Nanobody substitutions against a LAGLIDADG domain-containing protein

The target was a homing endonuclease LAGLIDADG domain-containing protein from a Candidatus Acetothermia bacterium, possibly a single domain of it. Its site comprised a helix, the following loop and a strand.

Target sequence: MNGRFSRPGAAAPPDATVIWVETQDEALHFIDGVLMATDGLANVRRKYRVEKGRKLYKLYVSPQGVEDVLALLSRAARYVPIGEIRVEG

Starting nanobody (VHH): EVQLQASGGGFVQPGGSLRLSCAASGYSSYFPAVGWFRQAPGKEREFVSAIERDEGSTTYYADSVKGRFTISRDNSKNTVYLQMNSLRAEDTATYYCAPALIGINGIRPLVSDYWGQGTQVTVSS

This is the structural model for those sequences.
């Protein structure tokens, strides 16, 4: 509940948890829209890294919000392609 | 951090039965599905079965276990069970339970590096 991120222009909080999500640009727009509707649960970065031809996008997530974001991604996977999800602690 | 712990493995003869349990430690109500996965030595981890938390408790099975395994849930104990009947030698593996992602591209562990302790199932004469 506590620890929601500020929207654009803000640096990630020092304690943010990083989640990498394998997905596509179009799916990322959907995911970002859902996250914005949850009023700052996480901050989606447009930056991605490539692993074996797969794009992984970075999310900054409050430590207390990790489970909520994972549940949201799990539900979003019913509508958009979501592949690998990694939680960096 | 929340962990799902698998238990109930053992040694059993072909044709025998075992029931595995998956209990949450530090349980979170936000995981929409729980899945069972298994890994035999020298092989990649593979999907076995999954169950949704939502109304209806929709169940999913890999083709190799349909008709032999039954997944179920006891919400009062926050525990998911896998009843394994008619066991075969090829069912020998370490079994893991984990939150599951049920998506348009298939079923996998929700987090790729998620792990808890597995439970060993050995089917041998």
């Amino acid at each position: 509940m506590n620890g929601r991120f500020s929207r654009p222009g803000a640096a990630a909080p020092p304690d943010a948890t990083v989640i990498w999500v394998e997905t596509q640009d179009e799916a990322l727009h959907f995911i970002d829209g859902v996250l914005m509707a949850t009023d700052g649960l996480a901050n989606v970065r447009r930056k991605y890294r490539v692993e074996k031809g797969r794009k992984l996008y970075k999310l900054y997530v409050s430590p207390q919000g990790v489970e909520d974001v994972l549940a949201l991604l799990s539900r979003a996977a019913r509508y958009v392609p979501i592949g690998e999800i990694r939680v960096e602690g | 951090e929340v962990q799902l712990q698998a238990s109930g493995g053992g040694f059993v003869q072909p044709g025998g039965s075992l029931r595995l349990s998956c209990a949450a430690s530090g349980y979170s109500s936000y995981f929409p599905a729980v899945g069972w996965f298994r890994q035999a030595p020298g092989k990649e981890r593979e999907f076995v079965s999954a169950i949704e938390r939502d109304e209806g408790s929709t169940t999913y099975y890999a083709d190799s276990v349909k008709g032999r395994f039954t997944i179920s849930r006891d919400n009062s104990k926050n525990t998911v069970y896998l009843q394994m009947n008619s066991l075969r030698a090829e069912d020998t593996a370490t079994y893991y339970c984990a939150p599951a992602l049920i998506g348009i591209n298939g079923i996998r562990p929700l987090v790729s590096d998620y792990w808890g302790q597995g439970t060993q199932v050995t089917v041998s004469s």

Residues were numbered sequentially along each chain, without an antibody scheme. All structures and binding outcomes here were computed, not measured.

Initially, the binder's CDR1 lay against target helix residues E67, A71 and S74, and E52 in CDR2 formed a salt bridge with target R78. CDR3 contacted the helix, the loop (V80 to I82) and the strand (G83 to V87). Each candidate made one binder substitution in the running best, and was carried forward only where stated.

1. V111A was predicted to render the binder less potent than the running best. This CDR3 valine had rested against target L70 and V87, whereas alanine only grazed I85. Neighboring binder S112 also lost its backbone pairing with I85, suggesting that valine's bulk helped seat this stretch against the strand.

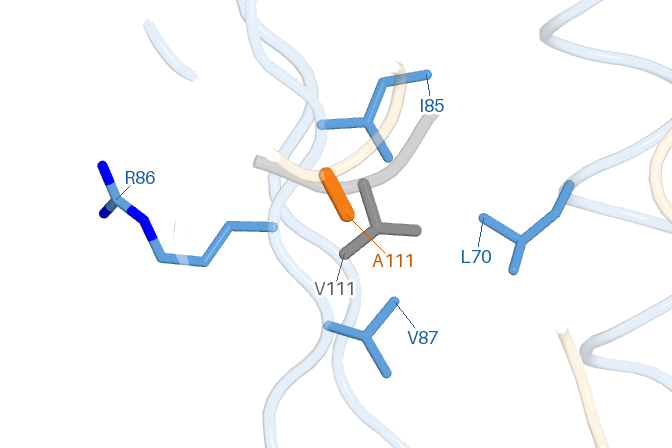
V111A is shown with target L70, I85, R86 and V87, with the old side chain gray, the new one orange and target residues blue. These views use one predicted model apiece and draw its polar contacts as dashes; the description keeps to bonds found in a majority of the models.

2. With S28G, the modelled association seemed to hold. The CDR1 serine had only brushed target E67, and glycine made no lasting contact, so the hydroxyl probably contributed little.

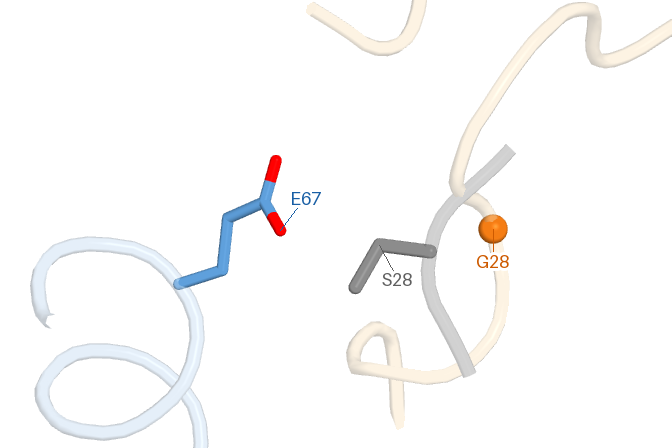
S28G is shown with target E67.

3. Predicted affinity following A100S turned out about unchanged. This CDR3 alanine had lightly touched target S74, while the more polar serine found no consistent partner. Binder L101 gained contact with S74 as binder L110 left L70 and S74, apparently at little net cost.

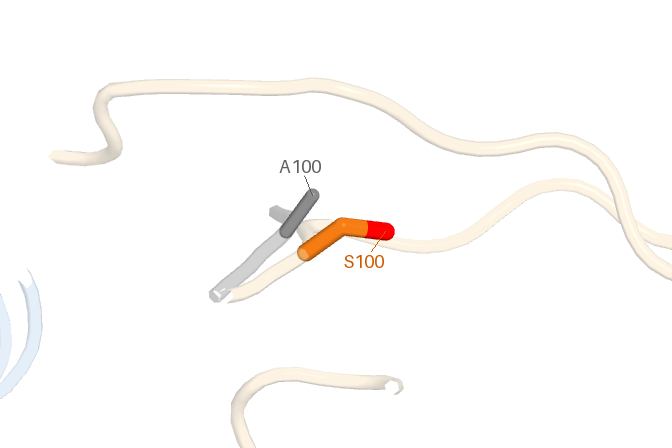
A100S is shown with no target residue close enough to draw.

4. Once the binder acquired L110W, the complex was expected to be less stable. In CDR3, tryptophan kept leucine's contacts with target L70 and S74 and added L73 and I85. However, binder R108 lost its hydrogen bond and packing with target G83, and binder V111 left L70. The large indole may have displaced its neighbors at a cost that outweighed the added packing.

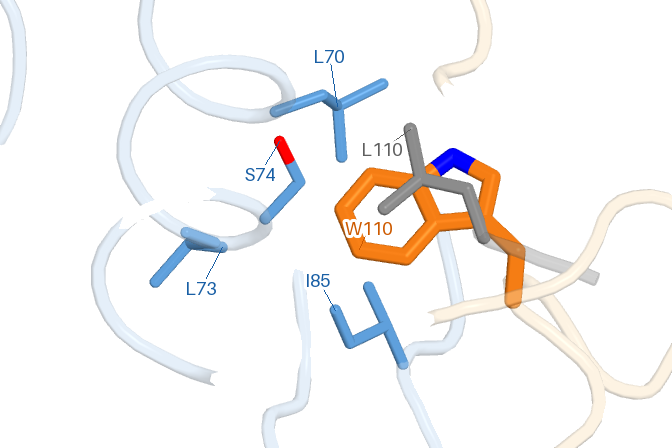
L110W is shown with target L70, L73, S74 and I85.

5. V111G was computed to make the binder less potent than the running best. Glycine removed the side chain that had met target L70 and V87, and the candidate could not be placed reliably. Together with the alanine result, this suggested a need for hydrophobic bulk here.

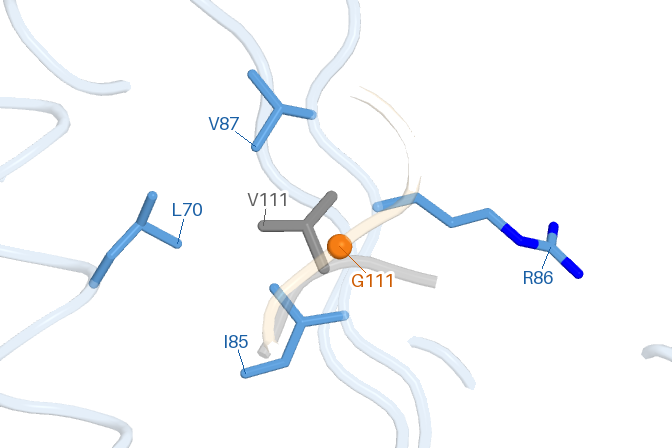
V111G is laid onto the earlier design's pose, with target L70, I85, R86 and V87.

6. With F31Y, the predicted association appeared to stay level. The CDR1 phenylalanine had leaned on target E67, but tyrosine, with its added hydroxyl, kept no stable contact. That ring contact therefore seemed dispensable, although new packing between binder I104 and target Y79 may have compensated.

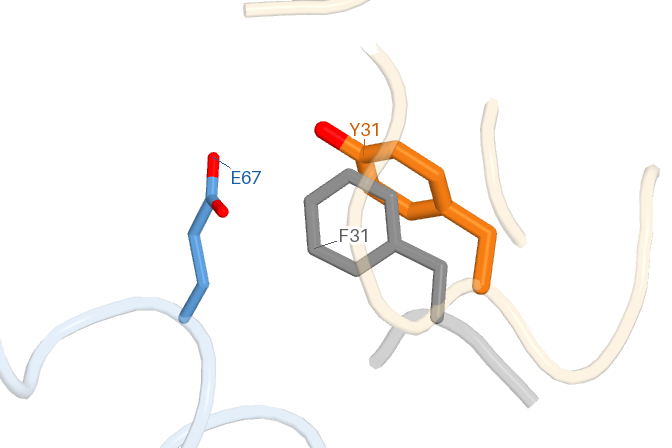
F31Y is shown with target E67.

7. Computed affinity after S112D came out much the same. The CDR3 serine had hydrogen bonded to target E84 and the I85 backbone. Aspartate gave up those side-chain bonds and put a negative charge beside E84, yet retained packing there and main-chain pairing with I85. The main chain may have mattered more than the side chain.

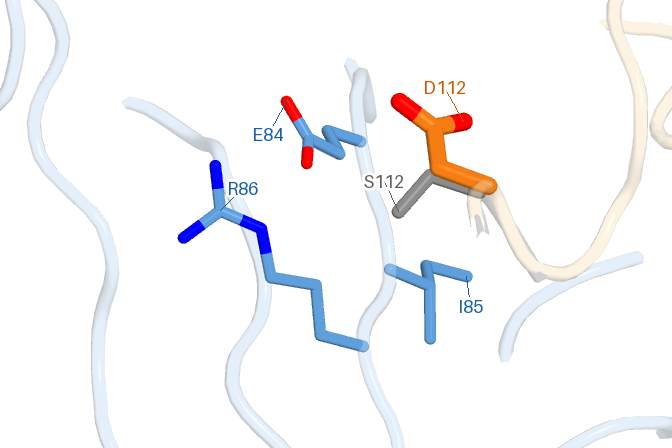
S112D is shown with target E84, I85 and R86.

8. With the binder carrying L110F, the complex was predicted to be about as stable as before. Phenylalanine kept target L70 and S74 and reached I85, while binder V111 lost L70 and V87. The ring may have replaced some of valine's packing, and unlike tryptophan it left binder R108's contacts intact.

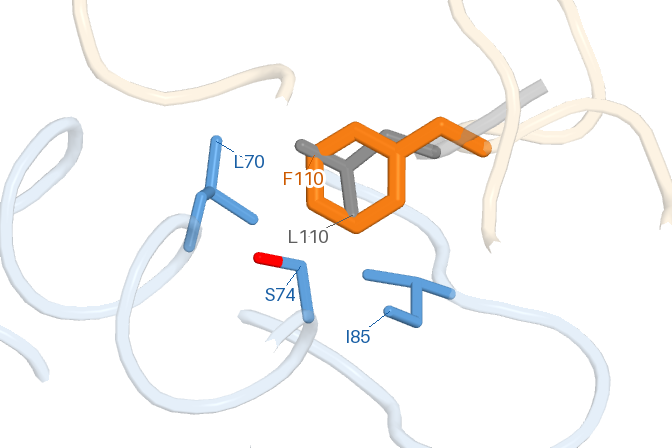
L110F is shown with target L70, S74 and I85.

9. S112I was predicted to leave the binder about as potent as the running best. Isoleucine could not make serine's side-chain hydrogen bonds, but lay against target E84 and R86 and preserved backbone pairing with I85. This again suggested that the hydroxyl was optional.

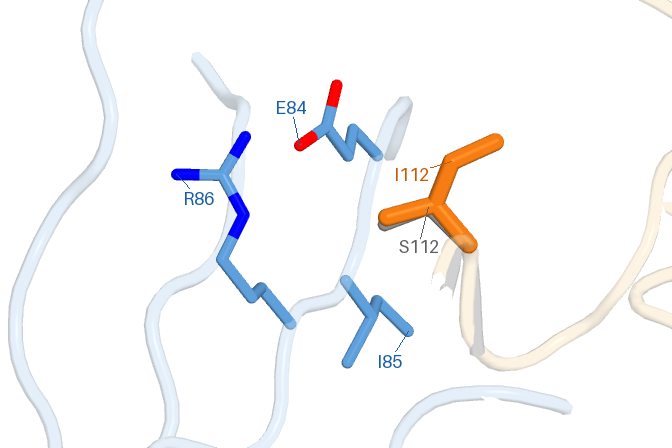
S112I is shown with target E84, I85 and R86.

10. With P32D, the modelled association seemed to improve, and this candidate became the running best. The CDR1 proline had sat against target A71 and S74, whereas aspartate only skimmed R75. Binder Y30 gained target L70 and binder I104 gained Y79, while binder R108 and S112 lost hydrogen bonds to G83 and E84, respectively, and binder L110 left L70. These contacts did not clearly explain the gain. A negative charge near the helix's arginines, or release from proline's backbone constraint, may have helped.

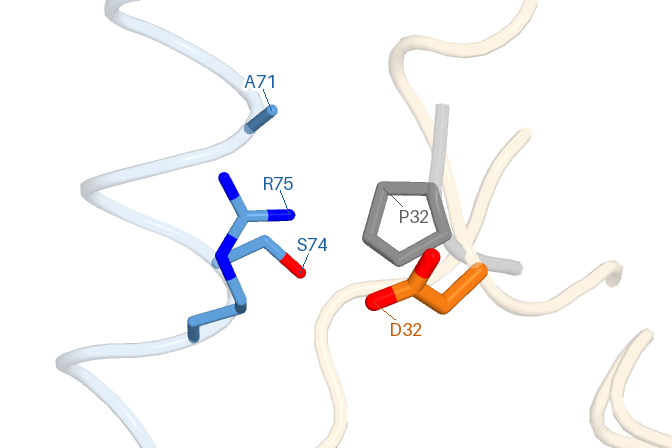
P32D is shown with target A71, S74 and R75.

11. Predicted affinity following L110I turned out lower. The residue exchanged target S74 for I85, and binder L101, I102 and V111 lost their packing against A77, R78 and L70, respectively. Branching closer to the backbone may have shifted CDR3 on the helix. New salt bridges, from binder D32 to target R78 and binder E44 to target K52, apparently did not compensate.

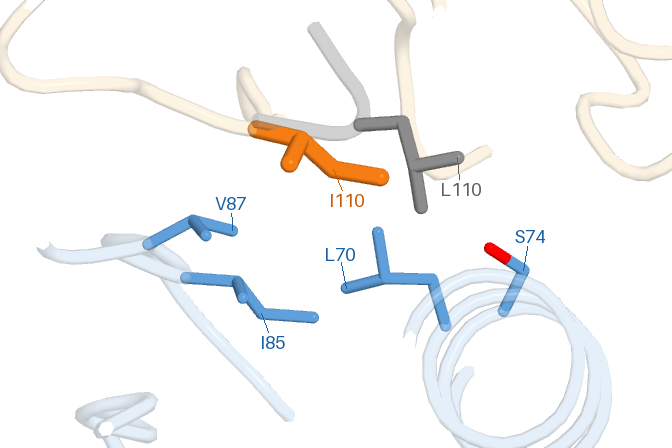
L110I is shown with target L70, S74, I85 and V87.

12. Once the binder acquired G103P, the complex was expected to be far less stable. This CDR3 glycine had made only glancing contact with target A77 and R78, and the proline candidate had no dependable binding arrangement. Proline's ring may have prevented a backbone shape that the loop needed.

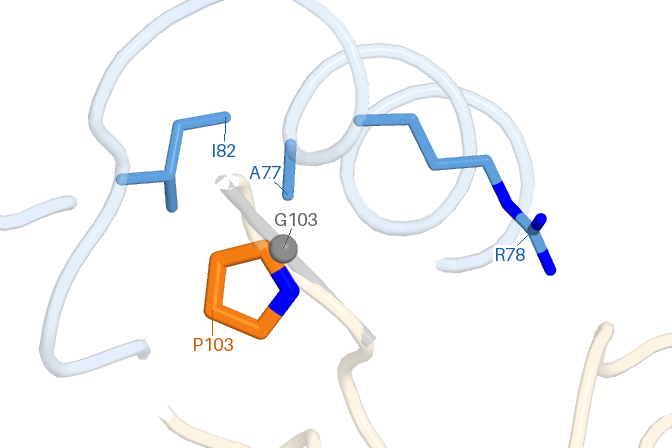
G103P is shown with target A77, R78 and I82.

13. S112Q was computed to leave the binder roughly as potent as the running best. Glutamine lost serine's side-chain bond to target I85 but kept the backbone pairing and the packing against E84. As with aspartate and isoleucine, those interactions seemed sufficient.

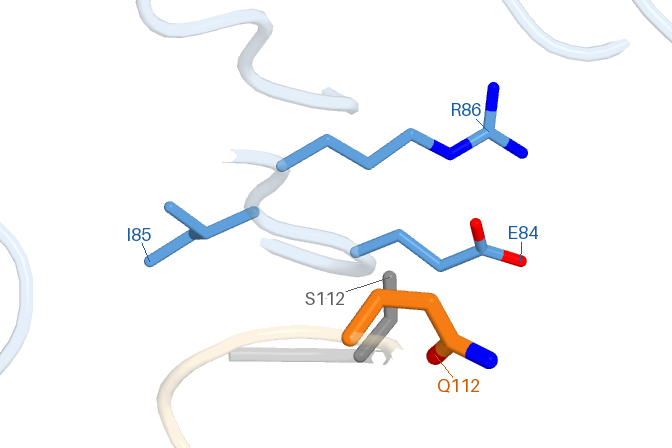
S112Q is shown with target E84, I85 and R86.

14. With I104P, the predicted association deteriorated sharply. This CDR3 isoleucine had formed a main-chain hydrogen bond with target A77 and nestled against R78, Y79, V80 and P81. No trustworthy pose emerged with proline. Lacking an amide hydrogen and isoleucine's reach, it plausibly disrupted both the bond and the packing at the helix end.

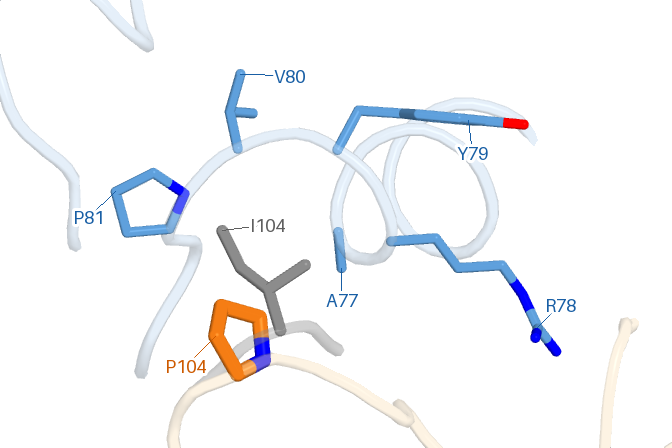
I104P is shown with target A77, R78, Y79, V80 and P81.

15. Computed affinity after G103F came out far lower. Where glycine had fitted beside target A77 and R78, phenylalanine introduced a bulky ring, and the binder's placement became uncertain. Since proline also fared badly, the position probably required glycine's small size, its backbone freedom, or both.

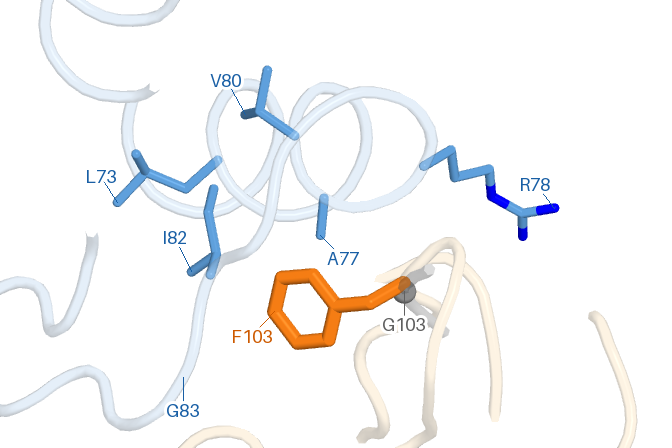
G103F is laid onto the earlier design's pose, with target L73, A77, R78, V80, I82 and G83.

16. With the binder carrying D113N, the complex was predicted to be more stable, and the substitution was kept. The CDR3 aspartate had lacked a persistent target partner, whereas asparagine lay against target R86 and hydrogen bonded to the V87 backbone. Its amide can donate a hydrogen bond, which a carboxylate cannot, and this may have extended the binder's hold along the strand.

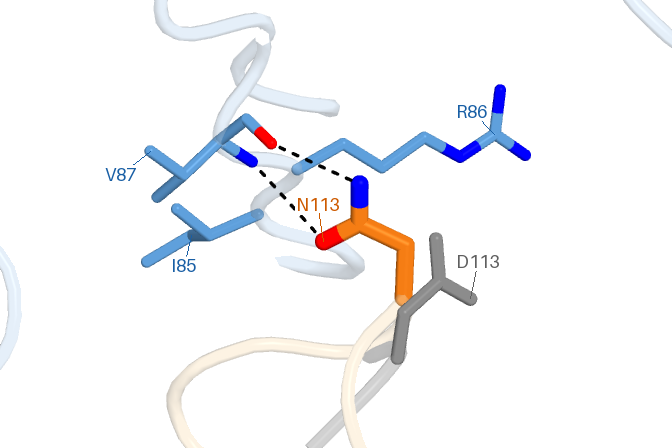
D113N is shown with target I85, R86 and V87.

The overall best design carried P32D and D113N. It was predicted to bind far better than the starting nanobody, with moderate confidence in the modelled interface.

Final sequence: EVQLQASGGGFVQPGGSLRLSCAASGYSSYFDAVGWFRQAPGKEREFVSAIERDEGSTTYYADSVKGRFTISRDNSKNTVYLQMNSLRAEDTATYYCAPALIGINGIRPLVSNYWGQGTQVTVSS

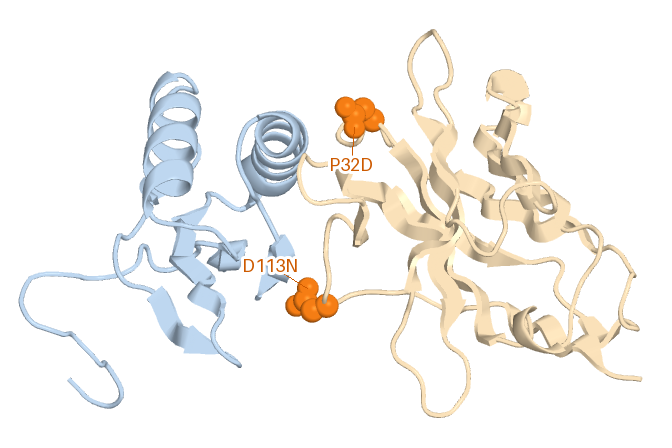
The final complex is shown with the target pale blue, the binder pale orange and the side chains changed by P32D and D113N as orange spheres.

The predictions favored an interface carried mainly by CDR3. At the helix end, this meant glycine at binder position 103 amid hydrophobic L101, I102 and I104, with the I104 backbone bonded to target A77. Along the strand, they favored valine at binder position 111, backbone pairing from 112 to target I85, and asparagine at 113 to reach the V87 backbone. Position 112 tolerated polar, acidic and hydrophobic side chains, and 110 accepted leucine or phenylalanine. Outside CDR3, aspartate was preferred to proline at 32, while binder Y30 and E52 contacted the helix but were never varied. The predictions argued against proline at 103 or 104, bulk at 103, smaller residues at 111, and tryptophan or isoleucine at 110.